# Side-chain swaps in a minibinder against a Streptomyces regulator

The site on this Streptomyces regulator posed a mixed chemical problem. Its strands offered nonpolar side chains to be covered, while the neighbouring loops presented histidines, a serine and backbone groups able to form hydrogen bonds. A 68-residue minibinder had to accommodate both kinds of surface.

Target sequence: MTEHAHPSDRAHGNPLGTLELLTTLQFRPVPPGHAGIDCRFGYSVDDPFAVRMDLLVTAETRVTWVVGRDLLSAGTDRLSGEGDCKVWPSTGPGGRPSLHLRLESPHGHATFAADLTVLRRWLEDTYAMVPSGSEGALLDWATLTESLLPPV

Starting binder: MRRRLRIGRLVFKAENIKVLEDDPNRLALKYKADDGEEYYIILNKRTKWAMVLYLDGSVGEAAPYRFE

The two are predicted to dock like this:
């Protein structure tokens, strides 16, 4: 489709303040490769404290989780989070580092594992776009600009 | 002919299954139980394992599957 025809630099030419990562989450405790789901991690300057996780059931059907960016980042180094969402580093297949996410709901829970190296690099890209501590200022500026300009 | 989908100990009635996507490697289904509860079911055709997700993304079961 158009992705093949898209310019070769499209992944790094983010549409105004967005970053995405597509990777496969492996369901634990099932052996790796037996049960997994593709996940699109999304980050936007419009919601700079959060990362969207779209679990892709099909191309058109997804289940969305929203997780704090700082929680994910802390989870790459140590067990982090409380309550409904816990994130921690672990060892994956072949000794590769993995990031585990445990998500809890009224129906139950799920623990997924992602490639830690891939996810950490992507998170670093989000912090290059919106540095830690700059999130609130970004939102305040957009709000202020809109209130100072009359509608046309 | 009625058929059933077994995933581990769970049994799913064929008449309650809607196919969302079917390709050589996987089959994605939506299931509506008689009590109204809904699930996504993803069958991996290579491994013969299935994953049953509640609509909120939590996992209710993952196990080998077979049609009966």
């Amino acid at each position: 489709m158009t992705e093949h025809a898209h310019p070769s630099d499209r992944a790094h030419g983010n549409p105004l303040g967005t970053l995405e990562l597509l990777t496969t989450l492996q369901f634990r405790p099932v052996p790796p490769g037996h049960a997994g789901i593709d996940c699109r991690f999304g980050y936007s300057v419009d919601d700079p404290f959060a990362v969207r996780m779209d679990l892709l059931v099909t191309a058109e059907t997804r289940v969305t989780w929203v997780v704090g960016r700082d929680l994910l980042s802390a989870g790459t180094d140590r067990l982090s989070g409380e309550g409904d969402c816990k994130v921690w580093p672990s060892t994956g297949p072949g000794g590769r580092p993995s990031l585990h996410l445990r998500l809890e709901s009224p129906h139950g829970h799920a623990t997924f594992a992602a490639d830690l190296t891939v996810l950490r690099r992507w998170l670093e890209d989000t912090y290059a776009m919106v540095p830690s501590g700059s999130e609130g200022a970004l939102l305040d500026w957009a709000t202020l600009t809109e209130s100072l300009l009359p509608p046309v | 002919m009625r058929r059933r989908l077994r995933i581990g100990r769970l049994v799913f009635k064929a008449e309650n299954i809607k196919v969302l996507e079917d390709d050589p490697n996987r089959l994605a289904l939506k299931y509506k139980a008689d009590d109204g509860e809904e699930y996504y079911i993803i069958l991996n055709k290579r491994t013969k394992w299935a994953m049953v997700l509640y609509l909120d993304g939590s996992v209710g079961e993952a196990a080998p599957y077979r049609f009966e």

All structures and outcomes were obtained by computation, with no experimental measurement. Each mutant carried several swaps in the binder and was compared with the template, the best design up to that point.

## The target's strands and histidine loops

Following the swaps Arg26 to Asn and Ala62 to Thr, the binder was predicted to bind much more weakly. The mutant could not be placed confidently on the target. Arg26 had hydrogen-bonded to the backbone of target Val57, which the shorter Asn may not reach. Ala62 had rested against target Phe27, where Thr would add bulk and polarity.

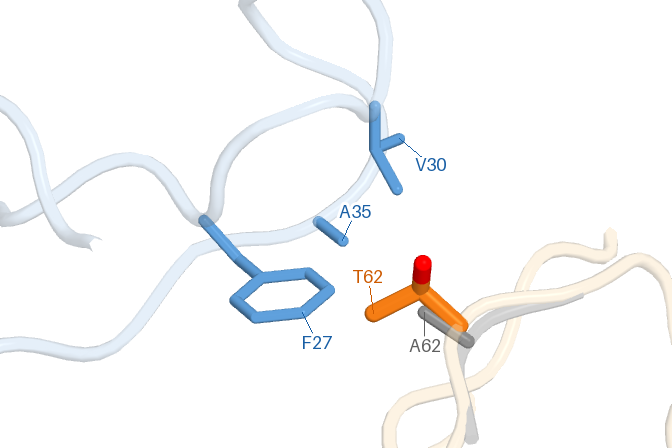
Ala62 to Thr, overlaid on the template pose near target Phe27, Val30 and Ala35, with the old side chain gray, the new one orange and target residues blue. In every panel, a dashed line is a polar contact in that particular model; the text follows the consensus of the predictions, so the two can differ.

The mutant with Tyr54 to Lys and Ser58 to Tyr was computed to be strongly detrimental, and its pose was uncertain. Tyr54 had packed on target His107, and Lys offers no ring for that contact. Ser58 had hydrogen-bonded to target Ser105 and lain against Gly108 and His109, a space possibly too tight for Tyr.

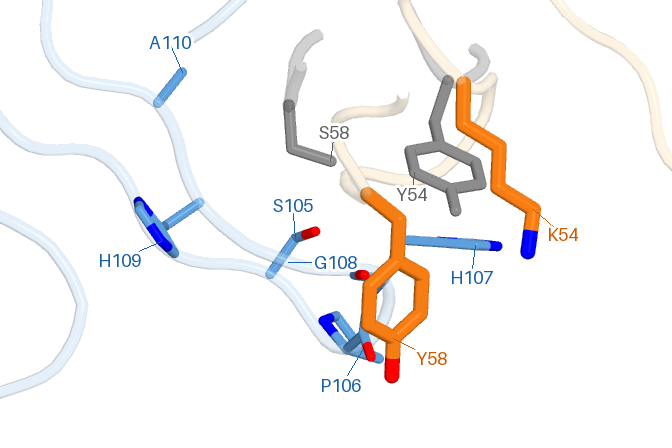
Ser58 to Tyr and Tyr54 to Lys, overlaid on the template pose beside target residues Ser105 to Ala110.

Together, Tyr40 to Ile, Asn44 to Gln, Met51 to Asn and Tyr54 to Lys seemed to diminish predicted affinity sharply. No reliable complex emerged. Tyr40 had covered target Val57, Thr61 and Val63, and Met51 had covered target Phe27, Ala35 and Gly36, whereas Asn44 only grazed the target. A smaller Ile and a polar Asn probably covered these surfaces poorly, although Lys54 was also present.

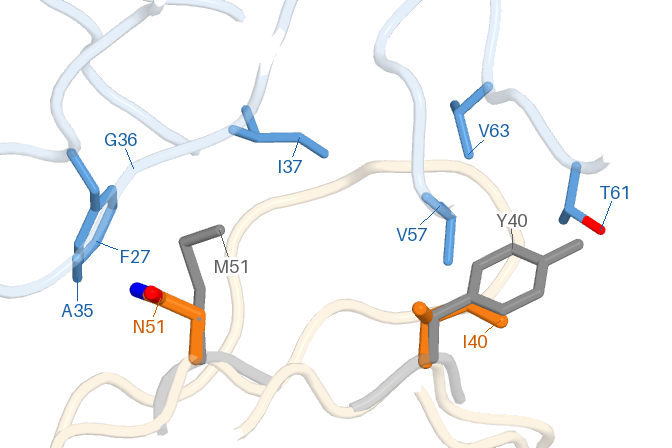
Tyr40 to Ile and Met51 to Asn, overlaid on the template pose near target Phe27, Ile37, Val57 and Val63.

Given Arg26 to Tyr and Thr47 to Ile, the binder was expected to bind far worse. Its position on the target was unresolved. Thr47 had packed on target His34 and hydrogen-bonded to its backbone, but Ile lacks a hydroxyl. The rigid Tyr may also have been unable to reproduce the bond from Arg26 to target Val57.

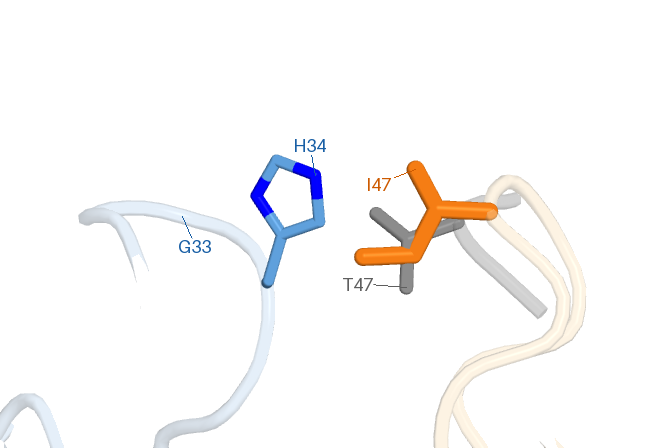
Thr47 to Ile, overlaid on the template pose beside target Gly33 and His34.

With the template as the baseline, Leu53 to Met and Ser58 to Ala raised predicted affinity. Leu53 had only brushed target Ile37, whereas the longer, flexible Met packed on target Val63. Ala58 gave up the hydrogen bond to target Ser105 but packed on His107 as well as Gly108 and His109. Binder Asp56 also gained a bond to the backbone of target His107. Closer packing plausibly outweighed the lost hydroxyl, though neither swap was tested alone. This mutant became the template.

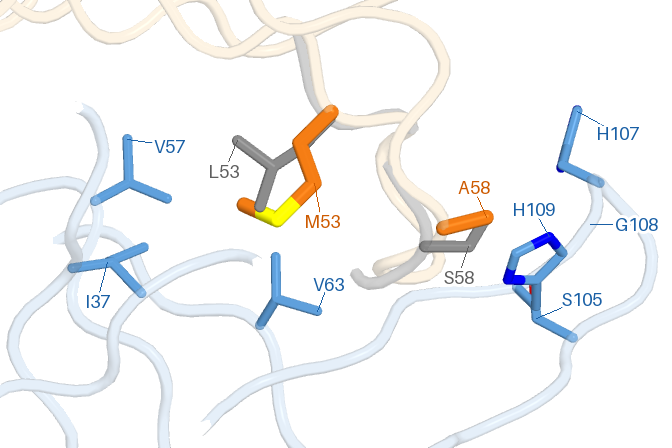
Ser58 to Ala and Leu53 to Met, with target Ile37, Val63, Ser105 and His107 to His109.

## The Val57 backbone and surrounding polar contacts

Following Arg4 to Tyr, Lys18 to Arg, Arg26 to Lys and Lys30 to His, modelled binding was stronger. Lys26, another long, positively charged donor, kept the hydrogen bond to the backbone of target Val57. The other swapped positions had no stable target contact before or after. Binder Arg46 gained a bond to the backbone of target Gly33, but the contacts did not show which swap helped. All four were carried into the template.

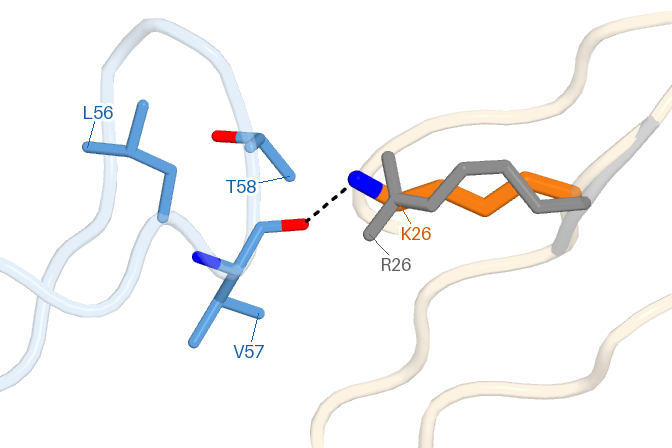
Arg26 to Lys beside target Leu56, Val57 and Thr58.

For Thr47 to Gln with Met51 to Ile, the computed verdict was highly detrimental. The model found no dependable pose. Gln can hydrogen-bond, but may be too long to replace Thr47 at the backbone of target His34. Met51 had by then packed on target Phe27 and Ile37, a fit that the shorter, branched Ile might not match.

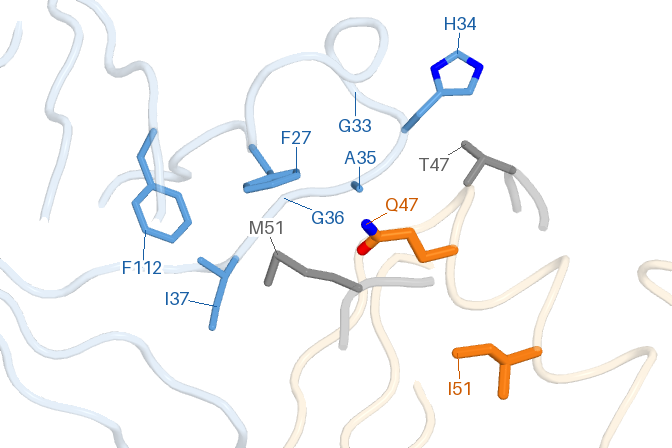
Thr47 to Gln and Met51 to Ile, overlaid on the template pose near target Phe27, His34 and Ile37.

Glu37 to His with Tyr54 to Lys appeared to reduce modelled affinity greatly, leaving the binding arrangement undefined. Both original residues had engaged target His107, Glu37 through a hydrogen bond and Tyr54 through packing. Removing a carboxylate and a ring together probably left that histidine poorly held.

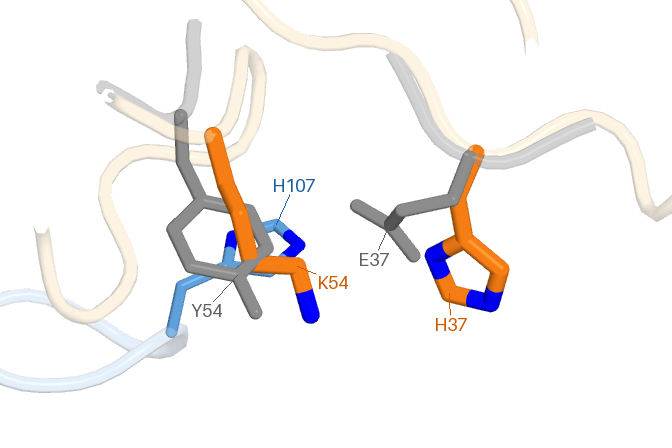
Tyr54 to Lys and Glu37 to His, overlaid on the template pose around target His107.

With Lys26 to Met and Tyr54 to Asn, much poorer binding was predicted, and no pose was trustworthy. Met approximates the length of Lys but cannot donate its hydrogen bond to the backbone of target Val57. Asn offers far less surface than Tyr to target His107. Either change could have accounted for the result.

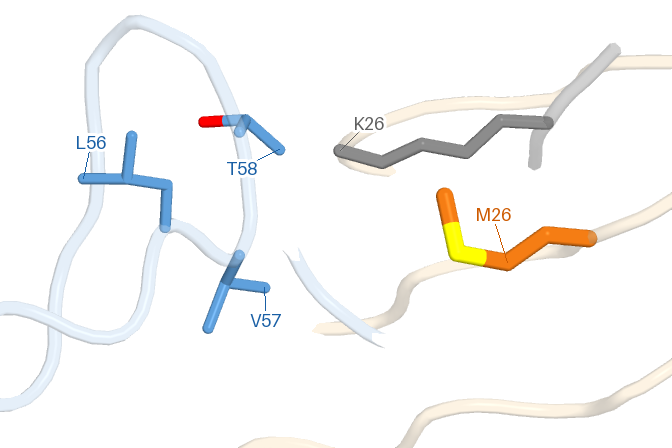
Lys26 to Met beside target Leu56, Val57 and Thr58.

## The Ser105 to Ala110 segment and its neighbours

Relative to the template, Glu21 to Met, Lys26 to Asp, Asp56 to Ala and Val59 to Phe lowered predicted affinity steeply. The complex could not be modelled with confidence. Ala cannot make the side-chain hydrogen bonds that Asp56 had formed with target Ser105 and His107, and Asp cannot replace Lys26 as a donor. Phe may have crowded target Phe27 and Ala110, where Val59 had packed. Glu21 had lain against target Thr58.

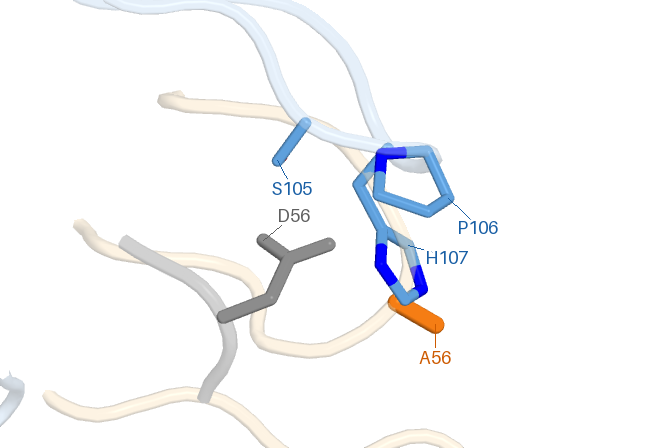
Asp56 to Ala, overlaid on the template pose beside target Ser105, Pro106 and His107.

After Glu37 to Gln, Thr47 to Ile, Gly57 to Met and Val59 to Lys, computed binding was far weaker, with no settled pose. Lys would bring charge to the nonpolar contact with target Phe27 and Ala110. Gly57 had lightly touched target Val63, Trp65 and Ala110, and Met might have strained that binder loop. The partners of target His107 and His34 changed too, so the cause remained open.

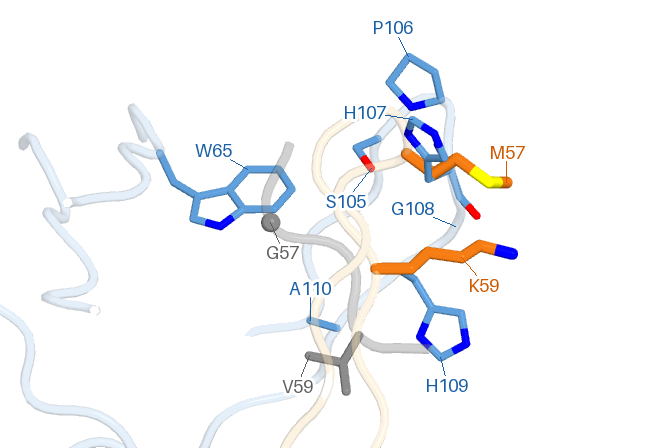
Val59 to Lys and Gly57 to Met, overlaid on the template pose near target Trp65 and Ser105 to Ala110.

The combination of Lys26 to Tyr and Tyr54 to Lys was predicted to be very detrimental. It yielded no credible placement. The binder's overall composition was unchanged, but the amine had left the backbone of target Val57 and the ring had left target His107, suggesting that the location of these groups mattered.

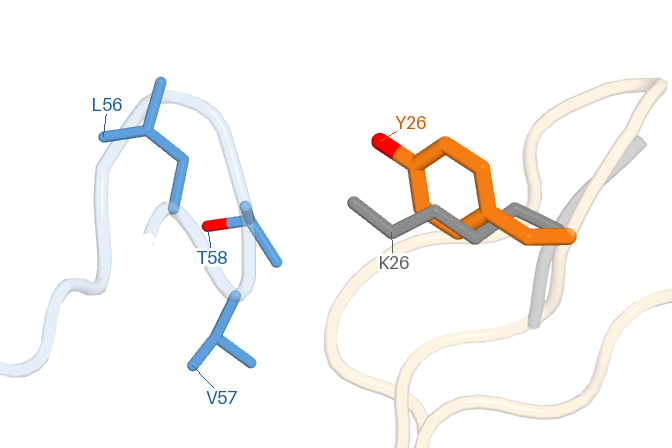
Lys26 to Tyr, overlaid on the template pose beside target Leu56, Val57 and Thr58.

Leu55 to Phe and Asp56 to Ser seemed to cut predicted affinity severely, and the docking was ambiguous. Leu55 had made only glancing contact with target Val63. Ser, although polar, is shorter than Asp and uncharged, so it was probably less able to bridge target Ser105 and His107. A cost from the bulkier Phe could not be excluded.

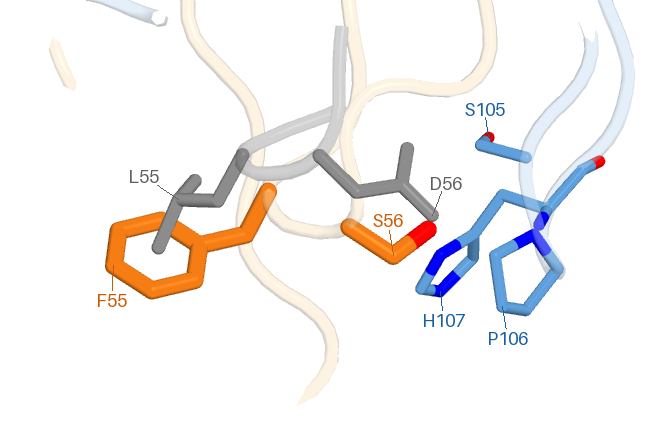
Asp56 to Ser and Leu55 to Phe, overlaid on the template pose near target Ser105, Pro106 and His107.

## The nonpolar face and its rim

Given Leu20 to Phe, Glu37 to Gln, Ile42 to Leu and Leu55 to Tyr, the binder was expected to bind much worse. No well-defined complex was obtained. Ile42 had packed on target Ile37 and Val57, where Leu would branch differently and might fit less well. The mutant also introduced rings near target Thr58 and Val63 and neutralized the carboxylate bonded to target His107, so no single cause stood out.

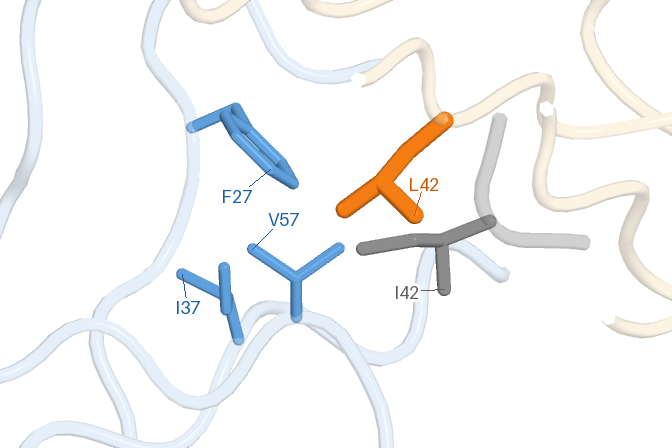
Ile42 to Leu with target Phe27, Ile37 and Val57.

Against the template, Met53 to Ile and Tyr54 to Leu lowered computed affinity by a large margin. The new residues still packed on target Val63 and His107, respectively, but the binder shifted. It gained packing on target Pro29, Leu103 and Phe112, while Trp49 lost contact with target Pro31. The hydrogen bonds from Glu37 to target His107 and from Thr47 to target His34 disappeared. The added packing apparently did not compensate.

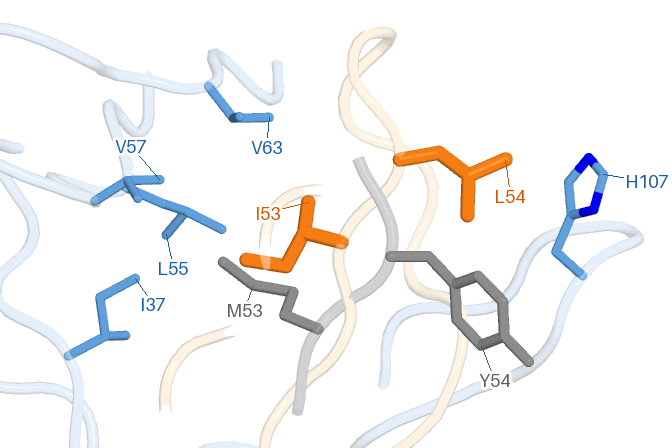
Met53 to Ile and Tyr54 to Leu, with target Ile37, Val57, Val63 and His107.

Following Asp23 to Ser and Gly60 to Lys, the binder was predicted to bind more strongly. Neither position contacted the target consistently before or after, and Glu21 lost its packing on target Thr58. The swaps made the binder more positive, but the contacts did not explain the gain. This mutant became the template.

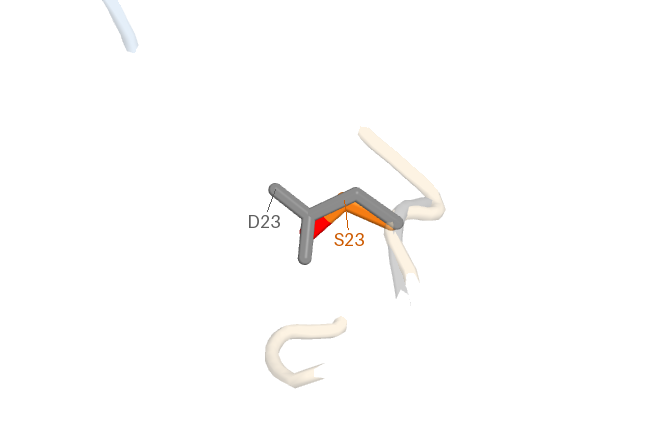
Asp23 to Ser, with no target residue close enough to be drawn.

For Leu20 to Val with Val59 to Leu, the computed effect was strongly detrimental. Val20 still packed on target Thr58, and Leu59 kept both the packing on target Phe27 and Ala110 and the backbone hydrogen bond with target His109. Elsewhere, Glu21 regained target Thr58 and Met53 reached target Phe27. However, Met51 lost target Ile37, Ala62 lost target Phe27, and Asp56 lost its bond to the backbone of target His107. Small size changes may thus have unsettled neighbouring contacts.

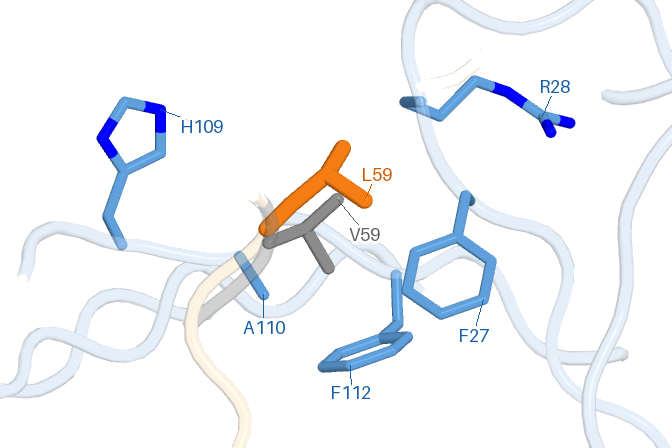
Val59 to Leu with target Phe27, His109, Ala110 and Phe112.

## Interface requirements

The best design combined Arg4 to Tyr, Lys18 to Arg, Asp23 to Ser, Arg26 to Lys, Lys30 to His, Leu53 to Met, Ser58 to Ala and Gly60 to Lys. It was predicted to bind far better than the starting binder, with a confidently modelled interface.

Final binder: MRRYLRIGRLVFKAENIRVLEDSPNKLALHYKADDGEEYYIILNKRTKWAMVMYLDGAVKEAAPYRFE

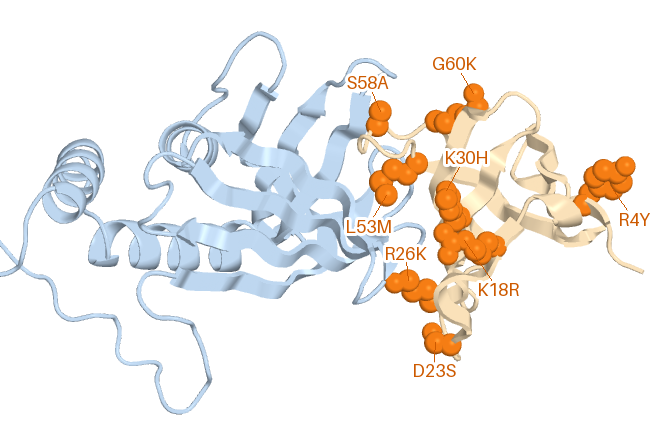
The final complex, with the target pale blue, the binder pale orange and side chains that differ from the start as orange spheres.

Because swaps were always combined, preferences at individual positions remained inferences. The predictions favored close nonpolar coverage of the target's strands: binder Tyr40, Ile42 and Met53 over the patch formed by target Ile37, Val57 and Val63, and binder Met51, Val59 and Ala62 around target Phe27. At the margins, binder Leu20 covered target Thr58, and binder Trp49 covered target Val30 and His34.

They also favored a long cationic donor at binder position 26 for the target Val57 backbone, and the short hydroxyl side chain of Thr47 for the target His34 backbone. Target His107 was best served by the carboxylates of binder Glu37 and Asp56, the ring of Tyr54 and a small Ala58. The changes to avoid, on these predictions, were removing those polar groups or that ring, adding bulk at binder positions 57 to 59, and placing polar or charged side chains against target Phe27.